# Designing a minibinder for a clostridial phospholipase C/D domain-containing protein

The site on this phospholipase C/D domain-containing protein from Clostridia poses a mixed chemical problem. Acidic and basic side chains lie among aromatic rings, methionines and exposed loop backbone, so a binder must pair charges, satisfy hydrogen bonds and cover nonpolar surface all at once. All structures and effects here come from prediction, and no binding has been measured.

Target sequence: MPGYVIHLAIAEKYLEKNKKENYDEFIDGVIYPDETDNKYKTHYWNEMRSVNLSNFFKENKLDTSFNRGYFLHLLTDYLFYNKYIEYWSTDIYTDYDLLNPYLLKKYHVKLPSKIKKYVHVAEQGKSLKILSKEVVDKFIEDLSNLDLEHIKEEIMKAPKEWTKVRPLKEP

Starting binder, 66 residues: ESLEDEAFRLHRRLPPEDRREVRNAMYRLMDAEYDPQNSGPEDKRQARKAMKYLIRIMKKILKKRQ

Computed backbone of the complex, before any changes:
């Protein structure tokens, strides 16, 4: 799943376009789902780590910057696997570390102190294998433009359609 | 052999229609073990339990094909 830097890059770009948001509350919401020992509870996953986004709305409304940031995090996780990556291997974790310096600089990401220890930089001489700058930049742009209320309406019209997971190609 | 190694070995033997769905679940479950960020003991425990269940399902599918 995307690490903190990708989530925060999306959030920064979203916040540039949505000046009504409380910055600190929105950022707190964006990082909240990963700030736990039990991600199954915060991500609304079944036992196979597959999200049911409609279950978020059983407990939460999009009436605070915190909850909008939280929902954006869950959407980011879902859409990354379902629309933006074609292959998966454990090499993706090195790719995140390779992209971190680029994303931190390009998107002006301000790392909250409590999560800085989880942000790593790859060793020199490694190259991207699963991800590309182009795919990740498009992902960040597309998610930063989301209309969260509209997507909530779409999920609630067809909750089961939003539980479907696209099969990844074999490497 | 690790749980992950056993799961990959079994999934490669599945019919194509079952293999892709199982592989996607395996990748989500492996995230708990291989992501250096944020995976706590409870997340890892639940993911390992689910991986064991997935292995049992694959064994049942393969047994039907003997």
């Amino acid at each position: 799943m995307p690490g903190y830097v990708i989530h925060l890059a999306i959030a920064e770009k979203y916040l540039e376009k949505n000046k009504k948001e409380n910055y600190d509350e929105f950022i707190d919401g964006v990082i909240y789902p990963d700030e736990t020992d039990n991600k199954y509870k915060t991500h609304y996953w079944n036992e196979m780590r597959s999200v049911n986004l409609s279950n978020f709305f059983k407990e939460n409304k999009l009436d605070t910057s915190f909850n909008r940031g939280y929902f954006l995090h869950l959407l980011t996780d879902y859409l990354f696997y379902n629309k933006y990556i074609e292959y998966w291997s454990t090499d993706i974790y090195t790719d995140y570390d390779l992209l971190n310096p680029y994303l931190l600089k390009k998107y002006h990401v301000k790392l909250p102190s409590k999560i800085k220890k989880y942000v790593h930089v790859a060793e020199q001489g490694k190259s991207l294998k699963i991800l590309s700058k182009e795919v990740v930049d498009k992902f960040i742009e597309d998610l930063s433009n989301l209309d969260l209320e509209h997507i909530k309406e779409e999920i609630m019209k067809a909750p089961k359609e939003w539980t479907k997971v696209r099969p990844l190609k074999e490497p | 052999e690790s749980l992950e190694d056993e799961a990959f070995r079994l999934h490669r033997r599945l019919p194509p229609e079952d293999r892709r769905e199982v592989r996607n679940a395996m990748y989500r479950l492996m995230d708990a073990e291989y992501d250096p960020q944020n995976s706590g003991p409870e997340d890892k425990r639940q993911a390992r339990k689910a991986m064991k269940y997935l292995i049992r399902i694959m064994k049942k599918i393969l047994k039907k094909r003997q």

The binder meets the target mainly through helix 2, the following loop and helix 3. Each candidate carries substitutions in the binder and is compared with the parent, the best design up to that point.

## Helix 2 and the start of helix 3

The first candidate changes Arg19 to Lys and Arg28 to Glu, and computed binding goes down sharply. In the parent, Arg19 forms a salt bridge with the target's Glu170, while Arg28 hydrogen-bonds to the backbone of target Met48 and Arg49. The candidate cannot be placed reliably, so its contacts are unknown. Glutamate cannot donate hydrogen bonds to backbone carbonyls, which makes it the likelier culprit, but neither substitution is tested alone.

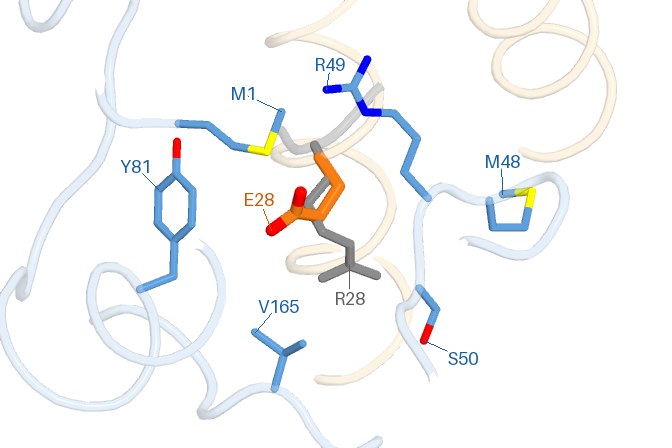
Arg28 to Glu near target Met48, Arg49 and Ser50, with the old side chain in gray, the new one in orange and target residues in blue. Throughout, dashed lines are the polar contacts of just the one model drawn; some don't hold up in repeat predictions, and the text doesn't count them.

Arg20 to Met, Gly40 to Gln and Pro41 to Glu together leave computed binding about level. Methionine rests on the target's Pro167 as arginine did, suggesting that this contact needs no charge. Gln40, in the loop, adds a hydrogen bond to the backbone of target Thr36 and lies against Asp37 and Lys39, while Glu41 makes no lasting contact. The extra contacts bring no net benefit, and the parent stays.

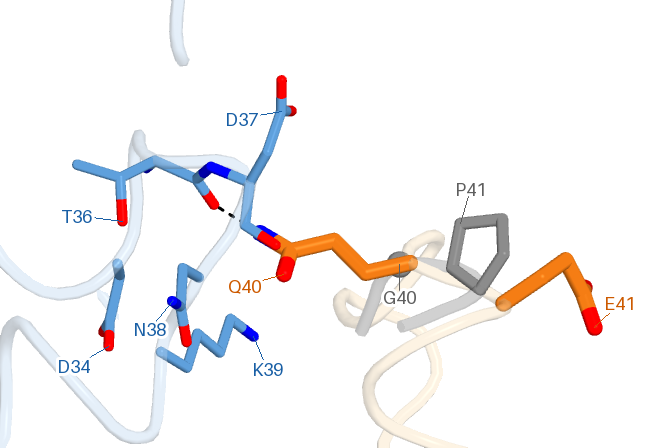
Gly40 to Gln and Pro41 to Glu beside target Thr36, Asp37 and Lys39.

Combining Arg28 to Phe, Ala47 to Ile and Ala50 to Gly is computed to be unfavorable. Phe28 packs against target Arg49, Tyr81 and Val165, but a phenyl ring cannot replace arginine's side-chain hydrogen bonds. In helix 3, position 47 loses its backbone hydrogen bond to target Tyr40, and Gly50 gives up the packing on Met48. Glycine also tends to loosen helices, so any of the three could contribute.

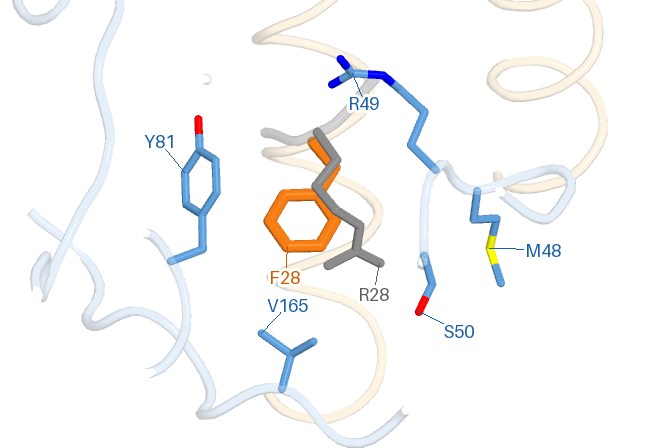
Arg28 to Phe among target Met48, Arg49, Tyr81 and Val165.

With Asn24 to Asp alone, computed binding goes down. Asn24, on helix 2, hydrogen-bonds to the backbone of target Arg166 and Leu168 and packs against Pro167, whereas aspartate only grazes this stretch. The two side chains are almost the same shape, so the likely cause is the exchange of a neutral hydrogen-bond donor for a charged group that can only accept.

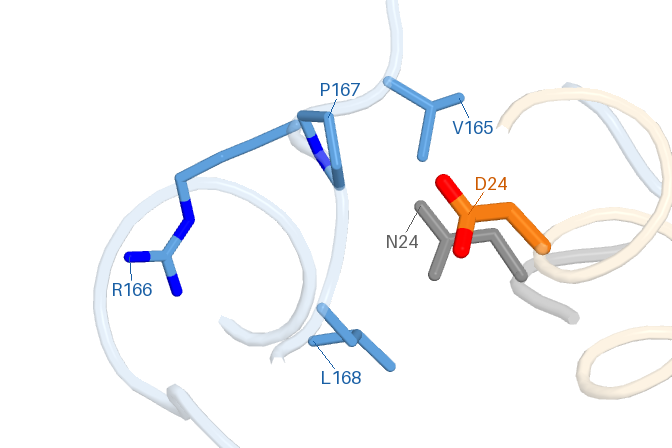
Asn24 to Asp beside the target segment from Val165 to Leu168.

## The loop and the residues facing target Glu47 and Met48

Tyr53 to Lys is computed to be favorable. Tyrosine at this helix 3 position lies on the target's Met48, while lysine reaches the neighboring Glu47 and forms a salt bridge. A long, flexible cation appears to suit this acidic spot better than a ring does. This candidate becomes the parent.

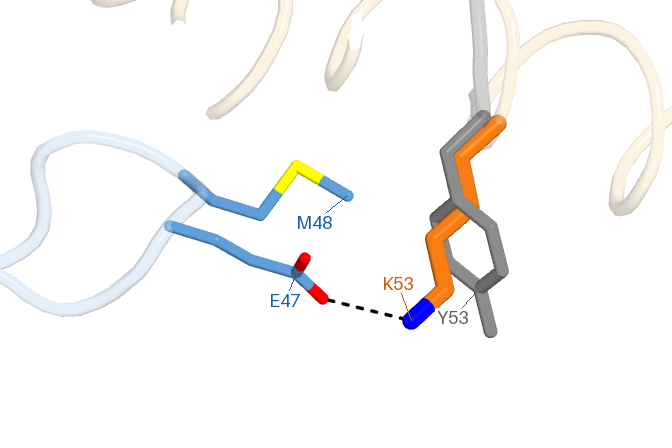
Tyr53 to Lys next to target Glu47 and Met48.

The next candidate pairs Leu29 to Ser with Lys53 to Tyr, and computed binding goes down steeply. Tyr53 touches target Glu47 and Met48 but cannot form the salt bridge. Ser29, on helix 2, is too short to cover Met48 and Arg49 as leucine did. Because the drop is larger than the earlier gain from Lys53, the loss of leucine probably matters too.

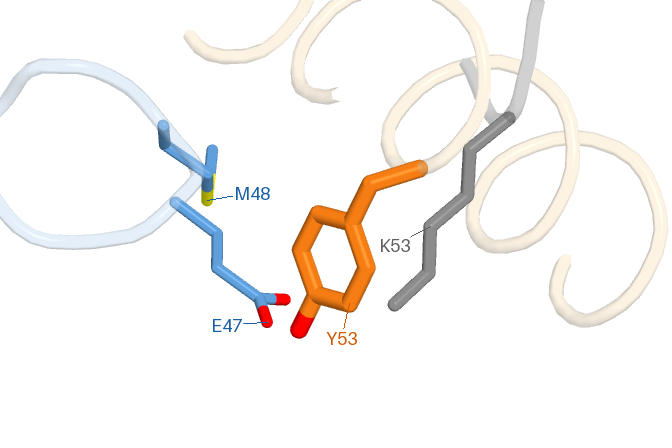
Lys53 to Tyr next to target Glu47 and Met48.

Changing Gln37 to Glu in the loop makes little difference to computed binding. Both residues pack against target Gly3 and Tyr4 and hydrogen-bond to the Tyr4 backbone. Glutamate adds contacts with Tyr118 and Lys39, but replaces a hydrogen bond to target Asp34 with a close approach of like charges. These effects may cancel, and Gln37 stays.

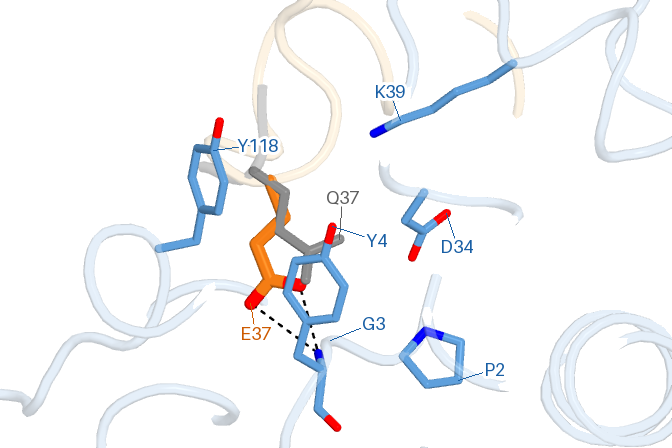
Gln37 to Glu among target Gly3, Tyr4, Asp34, Lys39 and Tyr118.

Computed binding goes down when Asp35 to Ser, Ala50 to Lys and Lys53 to Leu are made together. Ser35 mostly loses touch with target Tyr93, and Leu53 has no stable partner on the target. Lys50 lies against Glu47 and Met48 without taking over the salt bridge, so a nearby positive charge seems not to replace Lys53. The binder's Arg28 and Gln37 also lose hydrogen bonds, leaving the cause unresolved.

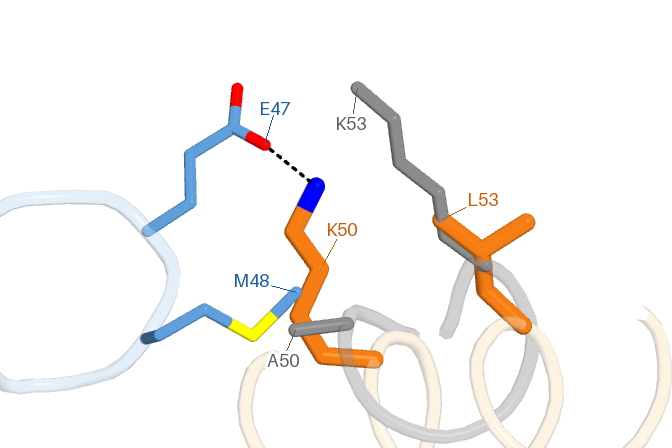
Ala50 to Lys and Lys53 to Leu beside target Glu47 and Met48.

## Helix 2 and the target's aromatic surface

Arg28 to His with Tyr34 to Thr is computed to be unfavorable. His28 keeps the hydrogen bond from its own backbone to target Arg49 and touches Tyr81, but its shorter side chain makes none of arginine's bonds to the target backbone. Thr34, at the end of helix 2, still sits on target Thr90 and Tyr93. The contacts therefore point toward position 28, though they cannot exclude an effect of threonine.

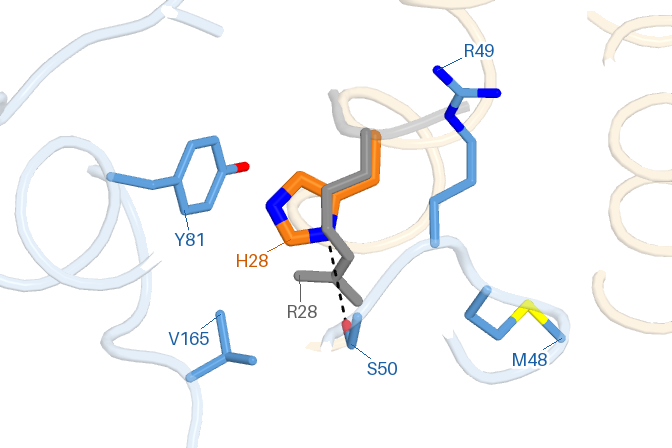
Arg28 to His among target Met48, Arg49, Ser50 and Tyr81.

For His11 to Tyr, Ala25 to Asp and Tyr34 to Ala, computed binding goes up. On helix 1, histidine only brushes the target's Glu170, while the longer tyrosine donates a hydrogen bond to it. Asp25 packs on target Met48 as alanine did. Ala34 still contacts Thr90 and Tyr93, so a large ring seems unnecessary there. The new hydrogen bond is a plausible source of the gain but is not isolated, and all three substitutions pass into the parent.

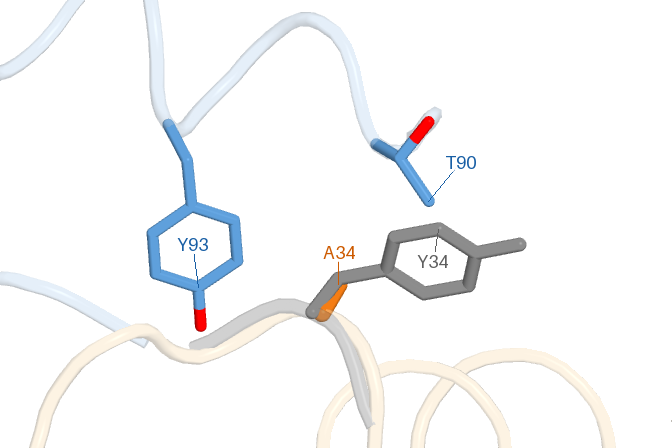
Tyr34 to Ala against target Thr90 and Tyr93.

A candidate with Tyr27 to Val, Ala32 to Gly and Gly40 to Ser shows no clear change in computed binding. Valine preserves the packing on target Trp88 and Leu168, and position 32 remains marginal to Arg49. Ser40 adds a hydrogen bond to the backbone of target Asp37, while the binder's Asn24 and Gln46 lose contacts. Gains and losses may balance, and the parent is retained.

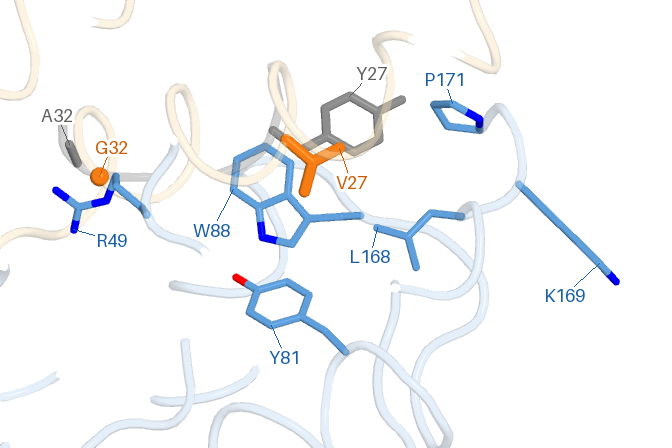
Tyr27 to Val and Ala32 to Gly, with target Arg49, Trp88 and Leu168.

## The loop near target Tyr4 and Tyr118, and the flanking helices

Gln37 to Tyr on its own is computed to be about neutral. In the current parent, glutamine packs against target Tyr4 and Tyr118. Tyrosine keeps Tyr118, trades Tyr4 for Tyr93 and hydrogen-bonds to Asp97, while its backbone bonds to Lys39. The site evidently has room for a ring, but the substitution is not adopted here.

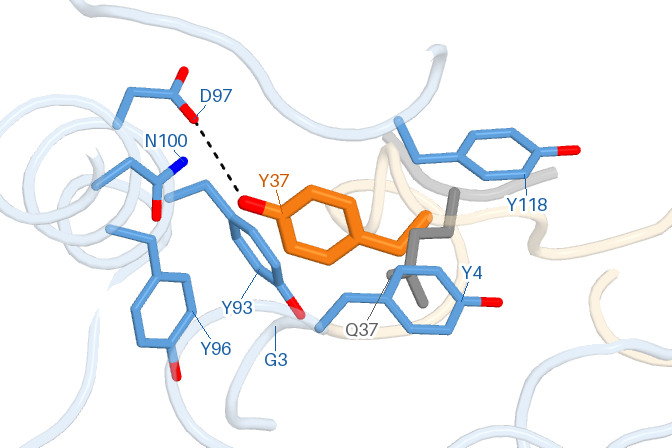
Gln37 to Tyr among target Tyr4, Tyr93, Asp97 and Tyr118.

Making Asn24 to Thr, Gln37 to Ile and Asn38 to His together is computed to be unfavorable. Threonine, still a neutral donor, keeps the hydrogen bonds to the backbone of target Arg166 and Leu168, but stops packing on Pro167 and Leu168. Ile37 lies against target Tyr118 and His120, and His38 adds contacts with Tyr4 and Lys39. A poorer fit at position 24 is one possible cause, and the bulkier residue at 38 is another.

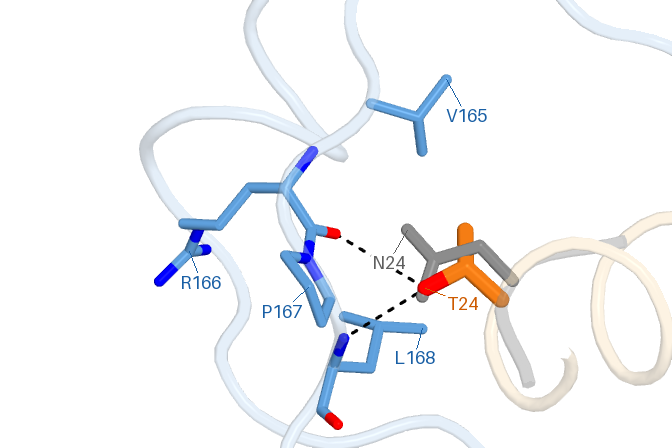
Asn24 to Thr beside target Val165, Arg166, Pro167 and Leu168.

Asn38 to Leu, the only substitution in the next candidate, sends computed binding down. Asparagine touches target Tyr118, whereas leucine packs against Gly3 and Tyr4 and bonds to Lys39 through its backbone. Meanwhile the binder's Pro36 loses target Tyr93, and Gln37 loses Tyr4. This suggests that leucine unsettles the seating of the loop, at a cost its own contacts do not repay.

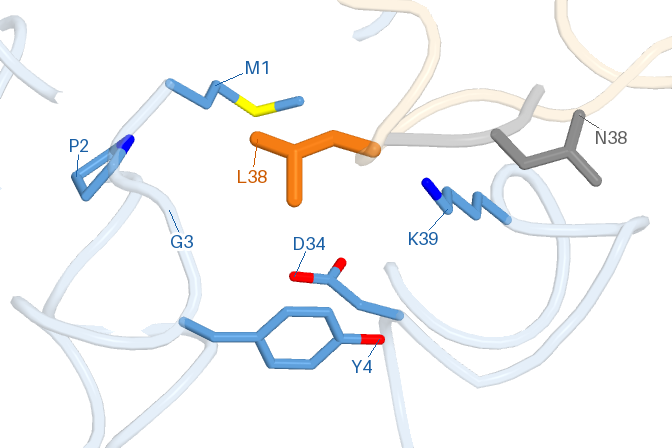
Asn38 to Leu near target Gly3, Tyr4 and Lys39, with the old binder superimposed on the new pose.

Gln37 to Tyr together with Met58 to Ile is computed to be favorable. Tyr37 now packs against target Tyr118 and His120, and the binder's Ala34, Asn38 and Glu42 gain contacts with Trp88, Tyr4 and Asp37, respectively. Since Tyr37 alone was neutral in the same parent, Ile58 appears to tip the balance. Neither residue at position 58, in helix 3, holds a contact with the target, so any effect is presumably indirect, perhaps through helix packing. Both substitutions are carried forward.

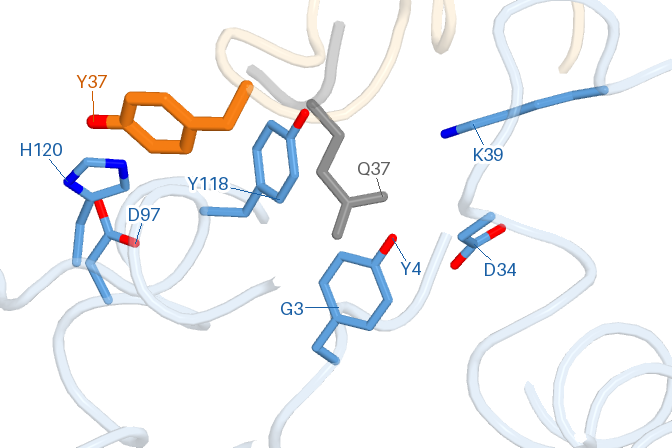
Gln37 to Tyr among target Tyr4, Tyr118 and His120.

With Ser39 to Asn, Ala47 to Ile and Lys52 to Arg, computed binding goes down. Before and after, position 39 only skims target Lys39, position 47 skims Tyr40 and Arg49, and position 52 has no persistent contact. These positions do not explain the result directly. Elsewhere, the binder's Asp31 gains hydrogen bonds but loses its salt bridge to target Arg49, and Arg28 loses its backbone bond to that residue, hinting at a costly shift of helix 2.

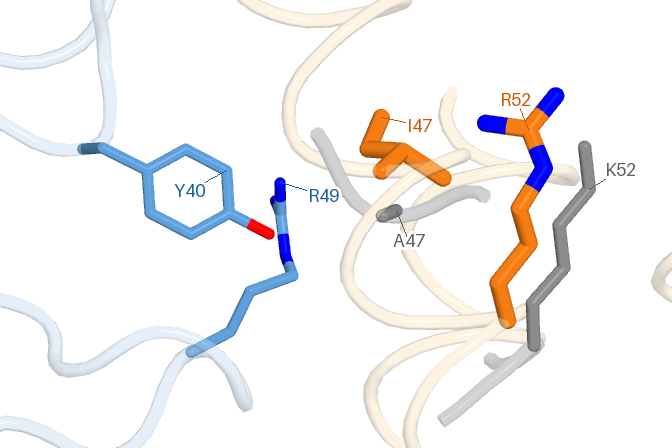
Ala47 to Ile and Lys52 to Arg, with target Tyr40 and Arg49.

Returning Asp25 to Ala leaves computed binding essentially unchanged. Either residue packs on target Met48, although with alanine the binder's Arg28 loses its hydrogen bond to the Met48 backbone. The charge seems dispensable, which suggests that the earlier three-way gain came from Tyr11, Ala34 or both. The parent keeps Asp25.

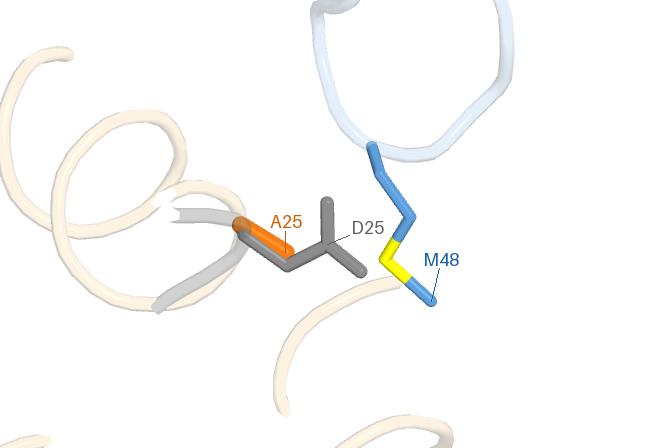
Asp25 to Ala against target Met48.

## The whole interface

The best design is the candidate that combines Tyr37 with Ile58 and inherits Tyr11, Asp25, Ala34 and Lys53. Its computed binding is far above that of the starting binder, and its interface is predicted with confidence.

Final sequence: ESLEDEAFRLYRRLPPEDRREVRNDMYRLMDAEADPYNSGPEDKRQARKAMKKLIRIIKKILKKRQ

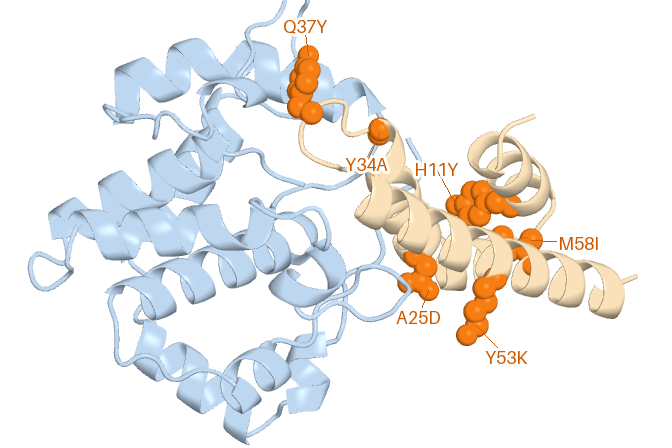
The final complex, with the target in pale blue, the binder in pale orange and the side chains that differ from the start as orange spheres.

The predictions favor a binder anchored through helix 2, with donors facing the target's exposed backbone. Asn24 suits the segment from target Arg166 to Leu168, and Arg28 suits the backbone around Met48. Every candidate replacing Arg28 fares worse, though each carries other substitutions too. Nonpolar packing comes from Leu29 on target Met48 and Arg49, and from Tyr27 and Met30 on Trp88. Alanine appears sufficient at positions 25 and 34.

The favored design also matches the target's charges. Arg19, Arg23 and Tyr11 engage target Glu170, Asp31 and Asp43 pair with Arg49, and Lys53 pairs with Glu47, the clearest gain from a single substitution. In the loop, the predictions favor keeping Asn38, while position 37 accepts varied side chains and tyrosine comes out ahead in company with Ile58.

They argue against an acid at position 24, leucine at 38 and loss of the cation at 53 and, less directly, against shrinking Leu29 or placing isoleucine at 47. Added contacts around position 40 bring no predicted advantage in the combinations tried.